# A nanobody against a cytochrome P460 domain-containing protein

The target is a cytochrome P460 domain-containing protein from a Planctomycetota bacterium.

Target sequence: MSEAVKVEMEIPDIEKMAHELWNKMQSENYHVNWKMWPGKEACYEGKEPHGAFLTTYVNTAAHEVIMQKKEKMPPGAIIIKENYMPDKNIASITVMHKIEGFAPDAFDWFWVKFAPNGKVMTEEKDGKTITLAGKVAGCIECHGKQTSNDYIFTSPLKLEHMY

Starting nanobody, numbered sequentially rather than by an antibody scheme: EVQLQASGGGLVQPGGSLRLSCAASGITIRTLAMSWYRQAPGKQREVVATIRVNDYIYYQDSVEGRFTISRDMAKNTVYLQMNSLKPEDTAVYFCNAARRGGRLGQYWGQGTQVTVSS

Computed backbone of the complex, before any changes:
């Protein structure tokens, strides 16, 4: 009999993945070297639940989709939103990272909310500490309203009709 | 003309300290992100530390706790205090000044050699 090789799927180490993402962002000096979301200037006005002001950075893979209206972000796309308080201090940094196979039912987005120092933020809910990294239910619930736009609110990824 | 002049490198024994300086002229550092990069032979240039406009600071894991980035607005200068130096810190160190958001004017200083050897 050919042995049925049972490949045990390793449970994702969410904390390690978040730390690796943070290091990638910082080692690339994203706030200098990455482009901002086209059409969105630094410190543009935000809407709930994000900050009073926002700056949104994208890596090359994401930028190409936005510019070329390719409709869907490819694996490797990273979208970083710096969320500011009214005084322009950073309250949090929220990141979307497309990871092939990570969450097929939620368009493979890995979500994370970092404190300004790179610690993954948590929230207390019903006596449980919930880590804000991975398949984050609150992020998915809200952004899932944008399935036609790859879970993205910031701007359309498709060509639109013009008069 | 914008210039960044990096200085303060040298040869030091393991466990020693150095302070790098990067004096800017032709542009104020007040509105810029200031970074120190390093490049060891045969390796890619890497970010060591960054201080941003609103004083948010990043350190590479390997230097956190040992290195301190700071700046002096009156002297238009950024510093890197390097303590507890290790042979692995041997590299050419470069300062960088930049605005946010990609393809904008970045400015690079000349490198300064740091060698950590017994």
């Amino acid at each position: 009999m050919s042995e049925a090789v049972k490949v045990e799927m390793e449970i994702p180490d969410i904390e390690k993945m978040a730390h690796e993402l943070w290091n990638k962002m910082q080692s690339e000096n994203y706030h200098v070297n990455w482009k901002m979301w086209p059409g969105k200037e630094a410190c543009y006005e935000g809407k709930e639940p994000h900050g009073a002001f926002l700056t949104t950075y994208v890596n090359t893979a994401a930028h190409e989709v936005i510019m070329q209206k390719k409709e869907k972000m490819p694996p490797g796309a990273i979208i970083i939103k710096e969320n500011y308080m009214p005084d322009k201090n950073i309250a949090s940094i929220t990141v979307m990272h497309k990871i092939e196979g990570f969450a097929p039912d939620a368009f493979d987005w890995f979500w994370v909310k970092f404190a300004p120092n790179g610690k993954v933020m948590t929230e207390e809910k019903d006596g449980k500490t919930i880590t804000l990294a991975g398949k984050v239910a609150g992020c998915i619930e809200c952004h899932g309203k944008q399935t036609s736009n790859d879970y993205i609110f910031t701007s359309p990824l498709k060509l639109e009709h013009m008069y | 003309e914008v210039q960044l002049q990096a200085s303060g490198g040298g040869l030091v024994q393991p466990g020693g300290s150095l302070r790098l300086s990067c004096a800017a002229s032709g542009i104020t550092i007040r509105t810029l992100a200031m970074s120190w990069y390093r490049q060891a032979p045969g390796k890619q240039r890497e970010v060591v530390a960054t201080i941003r406009v609103n004083d948010y600071i990043y350190y590479q894991d390997s230097v956190e706790g040992r290195f301190t980035i700071s700046r002096d607005m009156a002297k238009n200068t950024v510093y890197l205090q390097m303590n507890s130096l290790k042979p692995e810190d041997t590299a050419v160190y470069f300062c960088n000044a930049a605005r946010r958001g990609g393809r904008l004017g970045q400015y690079w200083g000349q490198g300064t050699q740091v060698t950590v050897s017994s």

All the structures and binding effects described here are computed, and none has been measured.

## CDR1, CDR3 and position 52

With S35N and G101R, the first mutant may well bind less avidly than the starting design. In CDR1, Asn35 keeps the serine's hydrogen bond to target Asn29, and in CDR3, Arg101 keeps the glycine's backbone bond to target His31. The losses are next door: binder Arg100 leaves target Ala42 and Thr55, and binder Gly102 loses its backbone bond to target Val32. Replacing a flexible glycine may reshape the loop, though Asn35 could contribute too.

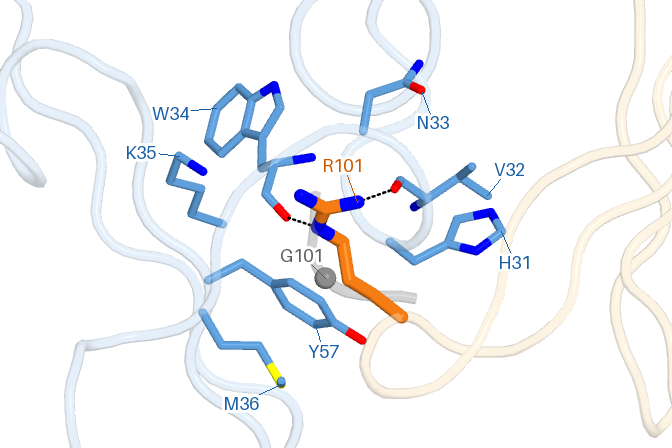
G101R near target His31, Val32 and Tyr57, with the old side chain gray, the new one orange and target residues blue. The close-ups each come from a single predicted structure, whose polar contacts are dashed; the text goes by what most predictions agree on, which may be fewer bonds.

Judged against the running best, still the starting design, R52L with R99N confers sharply diminished predicted binding. Arg52, in CDR2, lies against target His31 and forms a salt bridge with target Glu82, which leucine cannot do. Arg99, in CDR3, only grazes target His31 and Val32. I suspect the salt bridge, but the mutant cannot be placed reliably on the target.

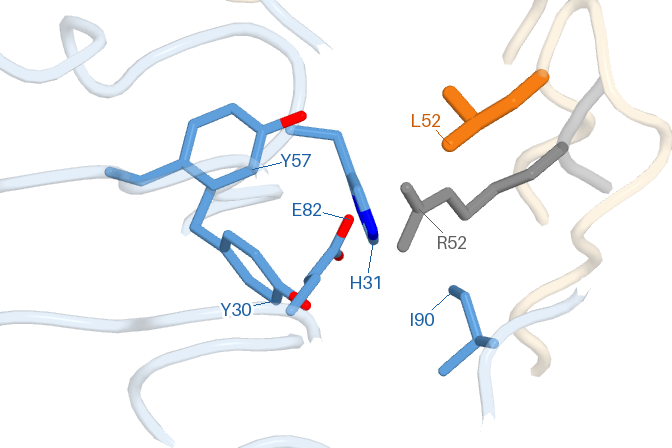
R52L beside target Tyr30, His31 and Glu82.

When it comes to A33S with R100P, predicted binding gets better. Ala33 in CDR1 only brushes target His31 and Val32, whereas Ser33 rests against His31 and hydrogen-bonds to it. Pro100 gives up the arginine's contact with target Ala42 and its bonds to target Thr55 and Tyr84, settling against target Met36. The new hydroxyl, a stiffer CDR3, or both could account for the gain. Both mutations are carried forward.

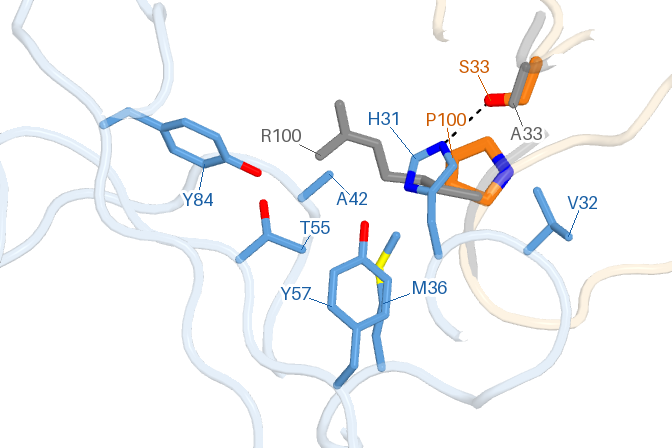
R100P and A33S among target His31, Val32, Met36, Thr55 and Tyr84.

The takeaway for S33E with A98D is that modelled binding deteriorates badly. The mutant has no dependable pose, so I can only reason from the running best. There, binder Ser33 sits against target His31, and Ala98 of CDR3 against target Val32. Larger, charged side chains would probably be crowded and poorly solvated in those places.

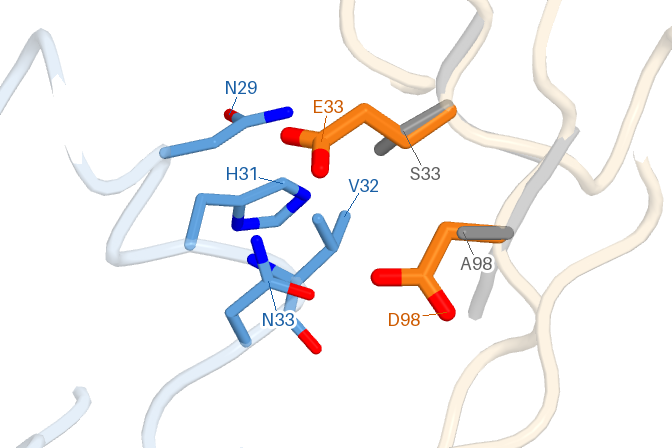
S33E and A98D laid onto the earlier design's pose, near target Asn29, His31, Val32 and Asn33.

## CDR2 and the loops beside it

N54K with Y58W is expected to improve binding. Both are in CDR2. Asn54 hardly reaches target Lys88 and Ile90, while the longer Lys54 lies along target Asn89 and hydrogen-bonds to it. Tyr58 rests on Gln26 in a target helix; Trp58 extends that contact to Ser27 and hydrogen-bonds to Asn23, so the broad indole seems well suited to this surface.

Elsewhere, binder Arg52 gains a bond to target Tyr30, binder Tyr56 shifts its bond from the backbone of target Pro116 to that of Ile90, and binder Gly102 loses a backbone bond to target Trp34. This mutant becomes the running best.

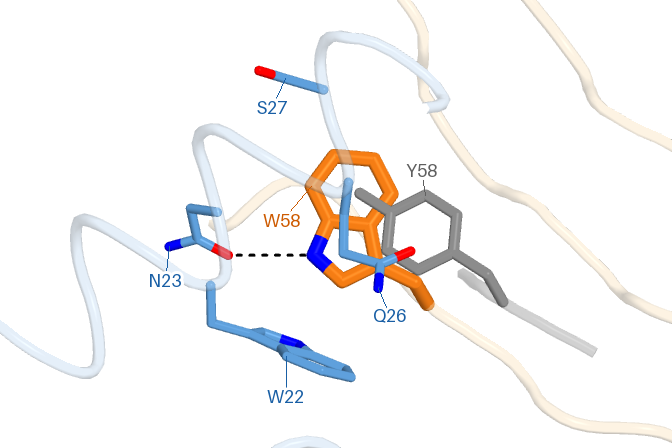
Y58W beside target Trp22, Asn23, Gln26 and Ser27.

S33L with P100T is worth a look, because it impairs predicted binding. Leu33 still touches target His31 but cannot hydrogen-bond to it. Thr100 also meets His31, which the proline only skims in the current model. The whole pose shifts: the backbone of binder Gly101 gains a bond to target Tyr57, but binder Arg52 loses target Tyr30 and His31, and binder Lys54 its bond to target Asn89. Extra bulk around His31 may be displacing the nanobody.

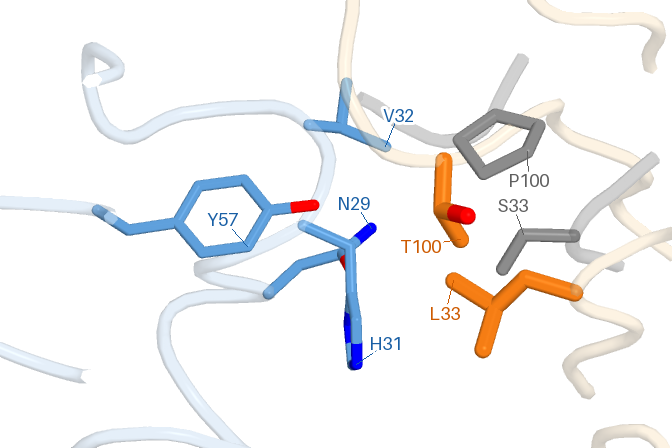
S33L and P100T near target Asn29, His31, Val32 and Tyr57.

With K54F and R103G, the binder may well bind just as before. Phe54 keeps the contact with target Asn89 without the lysine's hydrogen bond, and binder Tyr56 picks up a bond to that asparagine. In CDR3, Gly103 makes a backbone bond to target Val32, which the arginine scarcely reached. Either neither original side chain matters much or the effects cancel. The running best stands.

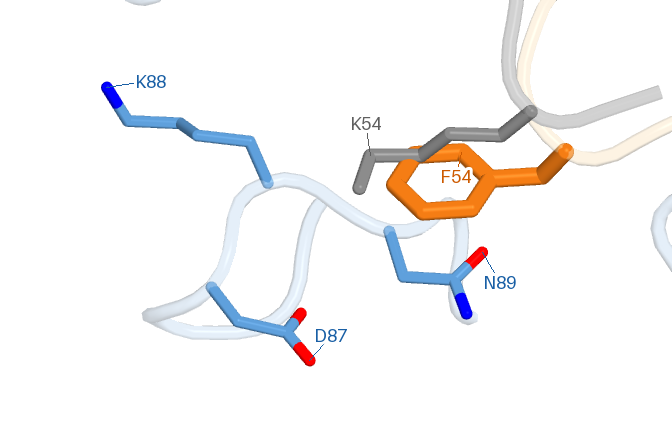
K54F beside target Asp87, Lys88 and Asn89.

Judged against the running best, S35T with G102R confers no real change in predicted binding. Thr35 hydrogen-bonds to target Asn29, now only a faint contact for Ser35. Arg102 exchanges the glycine's backbone bond to target His31 for contacts along target Val32, Asn33 and Trp34, with a bond to the Asn33 backbone. Binder Trp58 also settles against target Asn23. The added contacts bring no net gain, and neither mutation is kept.

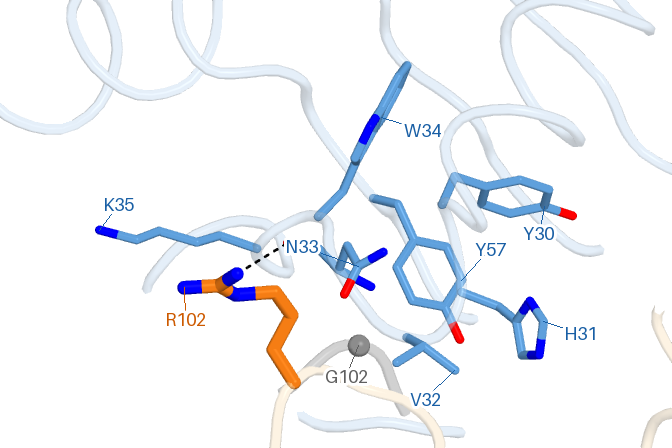
G102R alongside target His31, Val32, Asn33 and Trp34.

## Around target His31 and the Asn23 helix

When it comes to S33T with R52H, modelled binding gets much worse. Thr33 retains a hydroxyl yet loses the serine's hydrogen bond and nearly all contact with target His31. His52 stays against His31 but loses the bond to target Tyr30 and the salt bridge to Glu82, as might be expected of a shorter, mostly neutral side chain. Binder Lys54 also leaves target Asn89.

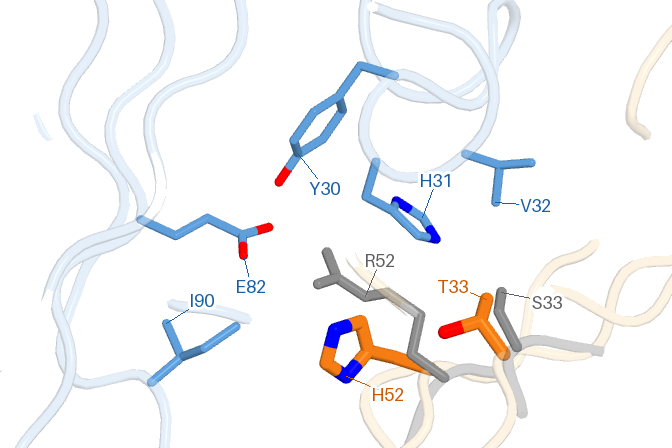
R52H and S33T near target Tyr30, His31 and Glu82.

For R52S with W58I, the takeaway is that predicted binding deteriorates severely. No trustworthy pose emerges. Serine cannot stand in for the arginine's salt bridge to target Glu82, and isoleucine has neither the tryptophan's flat face for target Gln26 and Ser27 nor its donor for Asn23. Either loss could be enough.

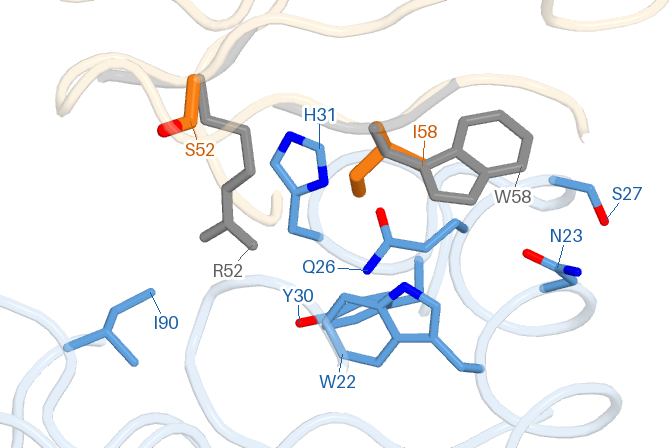
W58I and R52S laid onto the earlier design's pose, near target Asn23, Gln26, Ser27, Tyr30 and His31.

## Along CDR2 and out to CDR3

V53S with Y59N is expected to improve binding. Neither CDR2 position makes a lasting contact with the target, before or after, so direct contacts do not explain this. Their neighbours do rearrange. Binder Asp55 gains a backbone bond to target Asn117, binder Tyr56 bonds to target Gln26, and binder Arg52 switches its hydrogen bond from target Tyr30 to His31, while binder Lys54 lets go of target Asn89. Perhaps the loop seats differently. Both mutations join the running best.

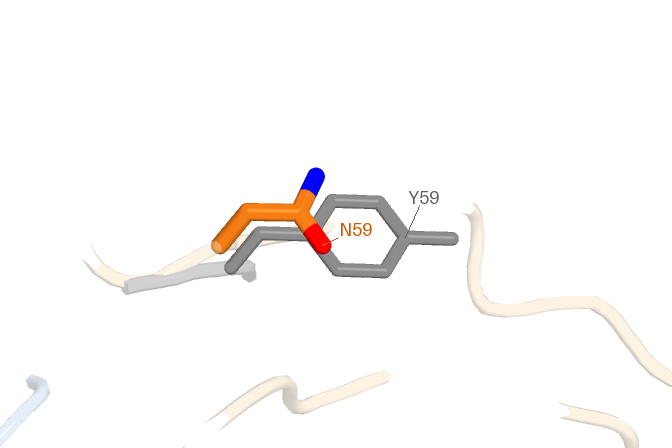
Y59N, with no target residue close enough to be drawn.

D55G with A98S deserves a look, because it greatly impairs predicted binding. Gly55 loses the backbone bond to target Asn117, while Ser98 touches target Val32 as the alanine did. Binder Arg52 loses its bond to target His31, and binder Tyr56 leaves target Gln26 for a bond to the Ile90 backbone. Framework Val47 gains contact with target Ser27. Glycine may loosen CDR2, although a hydroxyl against valine could also cost something.

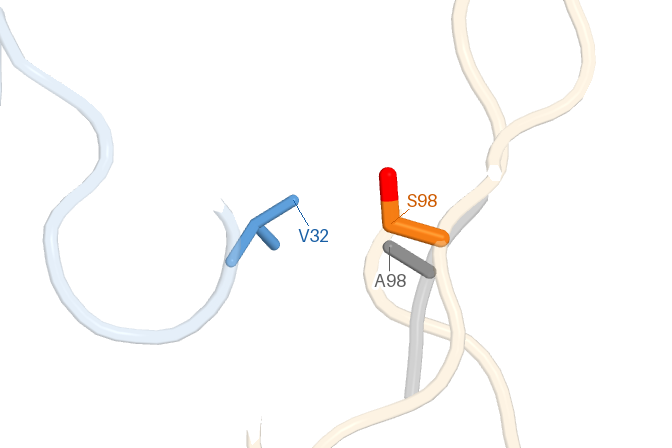
A98S beside target Val32.

With D55G and W58F, the binder may well bind far less avidly. Phe58 keeps only target Gln26, losing Ser27 and the bond to Asn23. Gly55 again releases target Asn117, and binder Val47, Arg52 and Tyr56 change just as in the previous mutant; binder Ser35 also gains a bond to target Asn29. That recurring pattern suggests the glycine is unsettling CDR2, though the smaller ring may add to the loss.

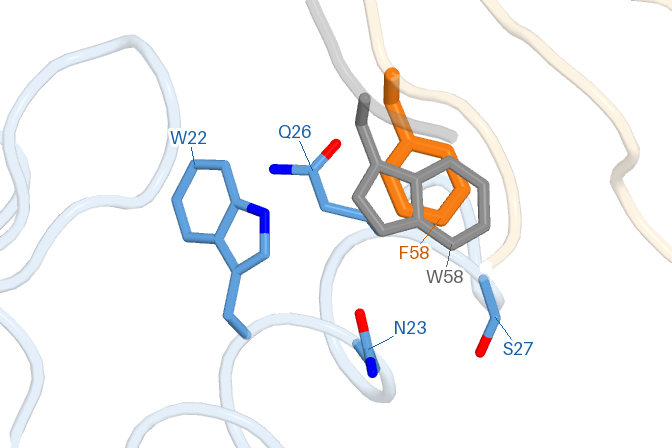
W58F beside target Trp22, Asn23, Gln26 and Ser27.

Judged against the running best, S33N with D55Y confers greatly diminished predicted binding. The local contacts give little explanation: Asn33 still touches and bonds to target His31, and Tyr55 keeps the backbone bond to target Asn117. Farther off, binder Arg52 moves its bond from target His31 back to Tyr30, and binder Pro100 loses His31. In the framework, Asp61 loses its bond to target His19 as Val47 meets target Ser27. The larger side chains may subtly disturb the fit.

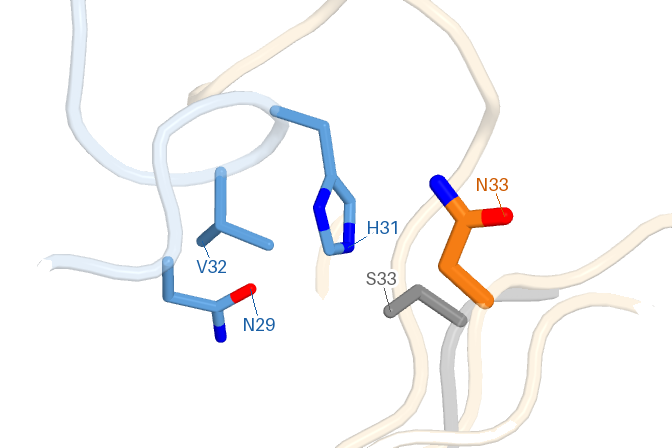
S33N near target Asn29, His31 and Val32.

When it comes to Y56W with G101E, predicted binding gets worse. Tyr56 nestles among target Trp22, Gln26, Ile90, Ile93 and Pro116, and hydrogen-bonds to Gln26 and Tyr30. Trp56 keeps the isoleucines and the proline and meets target Glu82, but loses the rest. Glu101 preserves the glycine's backbone bonds to target His31 and Tyr57 and adds contact with target Met36 and Ala42. Binder Arg52 and Asp55 lose their bonds to target His31 and Asn117, respectively. Since the losses cluster in CDR2, I suspect the tryptophan.

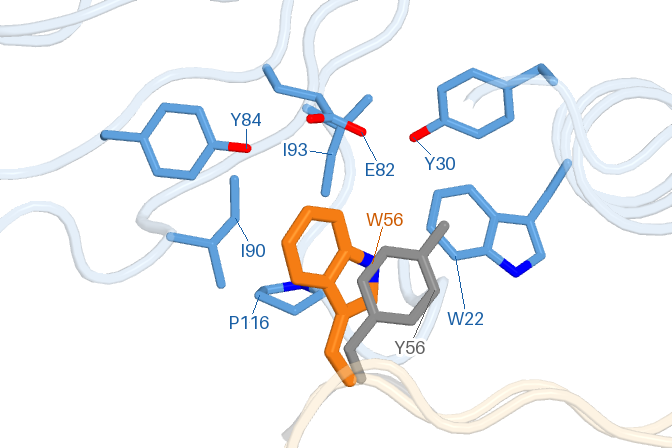
Y56W among target Trp22, Tyr30, Glu82, Ile90, Ile93 and Pro116.

The takeaway for D55N with A98G is that modelled binding holds roughly steady. Asn55 keeps the backbone bond to target Asn117, suggesting that the aspartate's charge is dispensable. Gly98, lacking the methyl, only grazes target His31 and Val32. Binder Ser33 loses its bond to target His31, and binder Gly101 its bonds to target His31 and Tyr57, while binder Gly102 gains a backbone bond to target Val32. Neither mutation is carried forward.

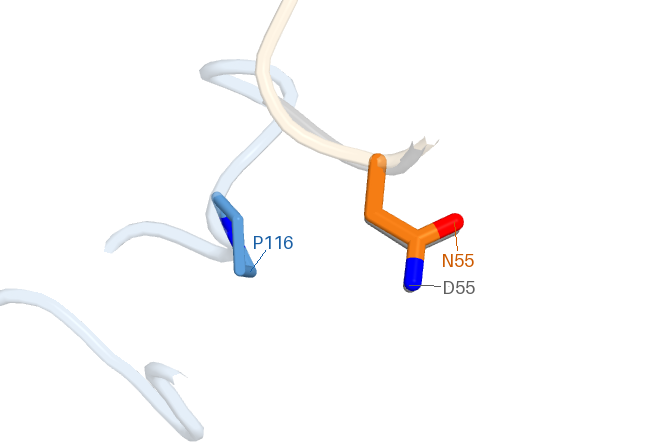
D55N near target Pro116.

R52S with Y56L is expected to weaken binding drastically. The mutant finds no convincing placement. Serine forfeits the salt bridge to target Glu82, and leucine, though hydrophobic enough for target Ile90 and Ile93, cannot reproduce the tyrosine's bonds to target Gln26 and Tyr30. Every mutant lacking Arg52 fares far worse in the predictions, but each also carries a second mutation.

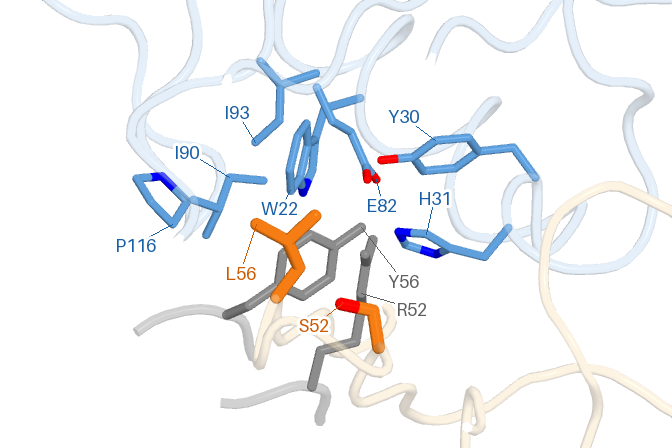
Y56L and R52S among target Trp22, Tyr30, His31, Glu82, Ile90 and Pro116.

D55N with G102P merits a look, because it impairs predicted binding. Asn55 again holds the backbone bond to target Asn117, and position 102 now has no persistent target contact as either glycine or proline, so contacts offer no explanation. Since D55N was tolerated alongside A98G, the likelier cause is proline restricting the CDR3 backbone.

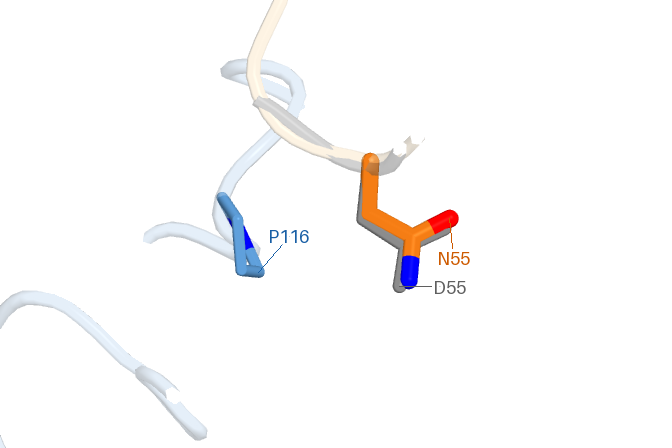
D55N beside target Pro116.

## The whole interface

The best design overall carries A33S, V53S, N54K, Y58W, Y59N and R100P. It is predicted to bind far better than the starting nanobody, and its interface is modelled with confidence.

Final sequence: EVQLQASGGGLVQPGGSLRLSCAASGITIRTLSMSWYRQAPGKQREVVATIRSKDYIWNQDSVEGRFTISRDMAKNTVYLQMNSLKPEDTAVYFCNAARPGGRLGQYWGQGTQVTVSS

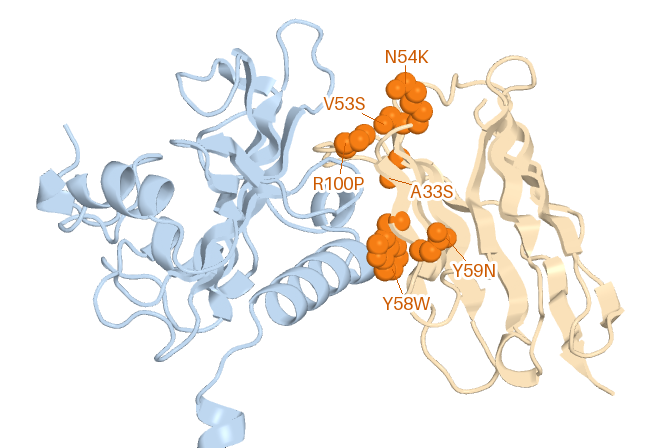
The whole final complex, with the target pale blue, the binder pale orange and side chains that differ from the start as orange spheres.

Because the mutations came in pairs, the preferences at individual positions are inferences. The predictions favor an interface carried largely by CDR2. They want arginine at 52, spanning target His31 and Glu82; tyrosine at 56, combining a ring for target Trp22, Ile90, Ile93 and Pro116 with hydrogen bonds to Gln26 and Tyr30; and tryptophan at 58, against the target's Asn23 to Ser27 stretch. Aspartate or asparagine suits 55, whose backbone meets target Asn117. Ser53 and Asn59 are favored together, apparently indirectly, while 54 seems permissive.

Around target His31 and Val32, the predictions favor compact binder residues: serine at 33, alanine or glycine at 98, and proline at 100 followed by glycine at 101. Binder Tyr37, Asp61 and Gln106, never varied, supply hydrogen bonds to target Asn29, to His19 and Asn23, and to Asn33, respectively.

On the same predicted evidence, avoid replacing Arg52 or Tyr56, shrinking Trp58, or putting anything larger than serine at 33. Glycine or tyrosine at 55, aspartate or serine at 98, long charged side chains at 101 and proline at 102 also appear only in mutants predicted to bind less well.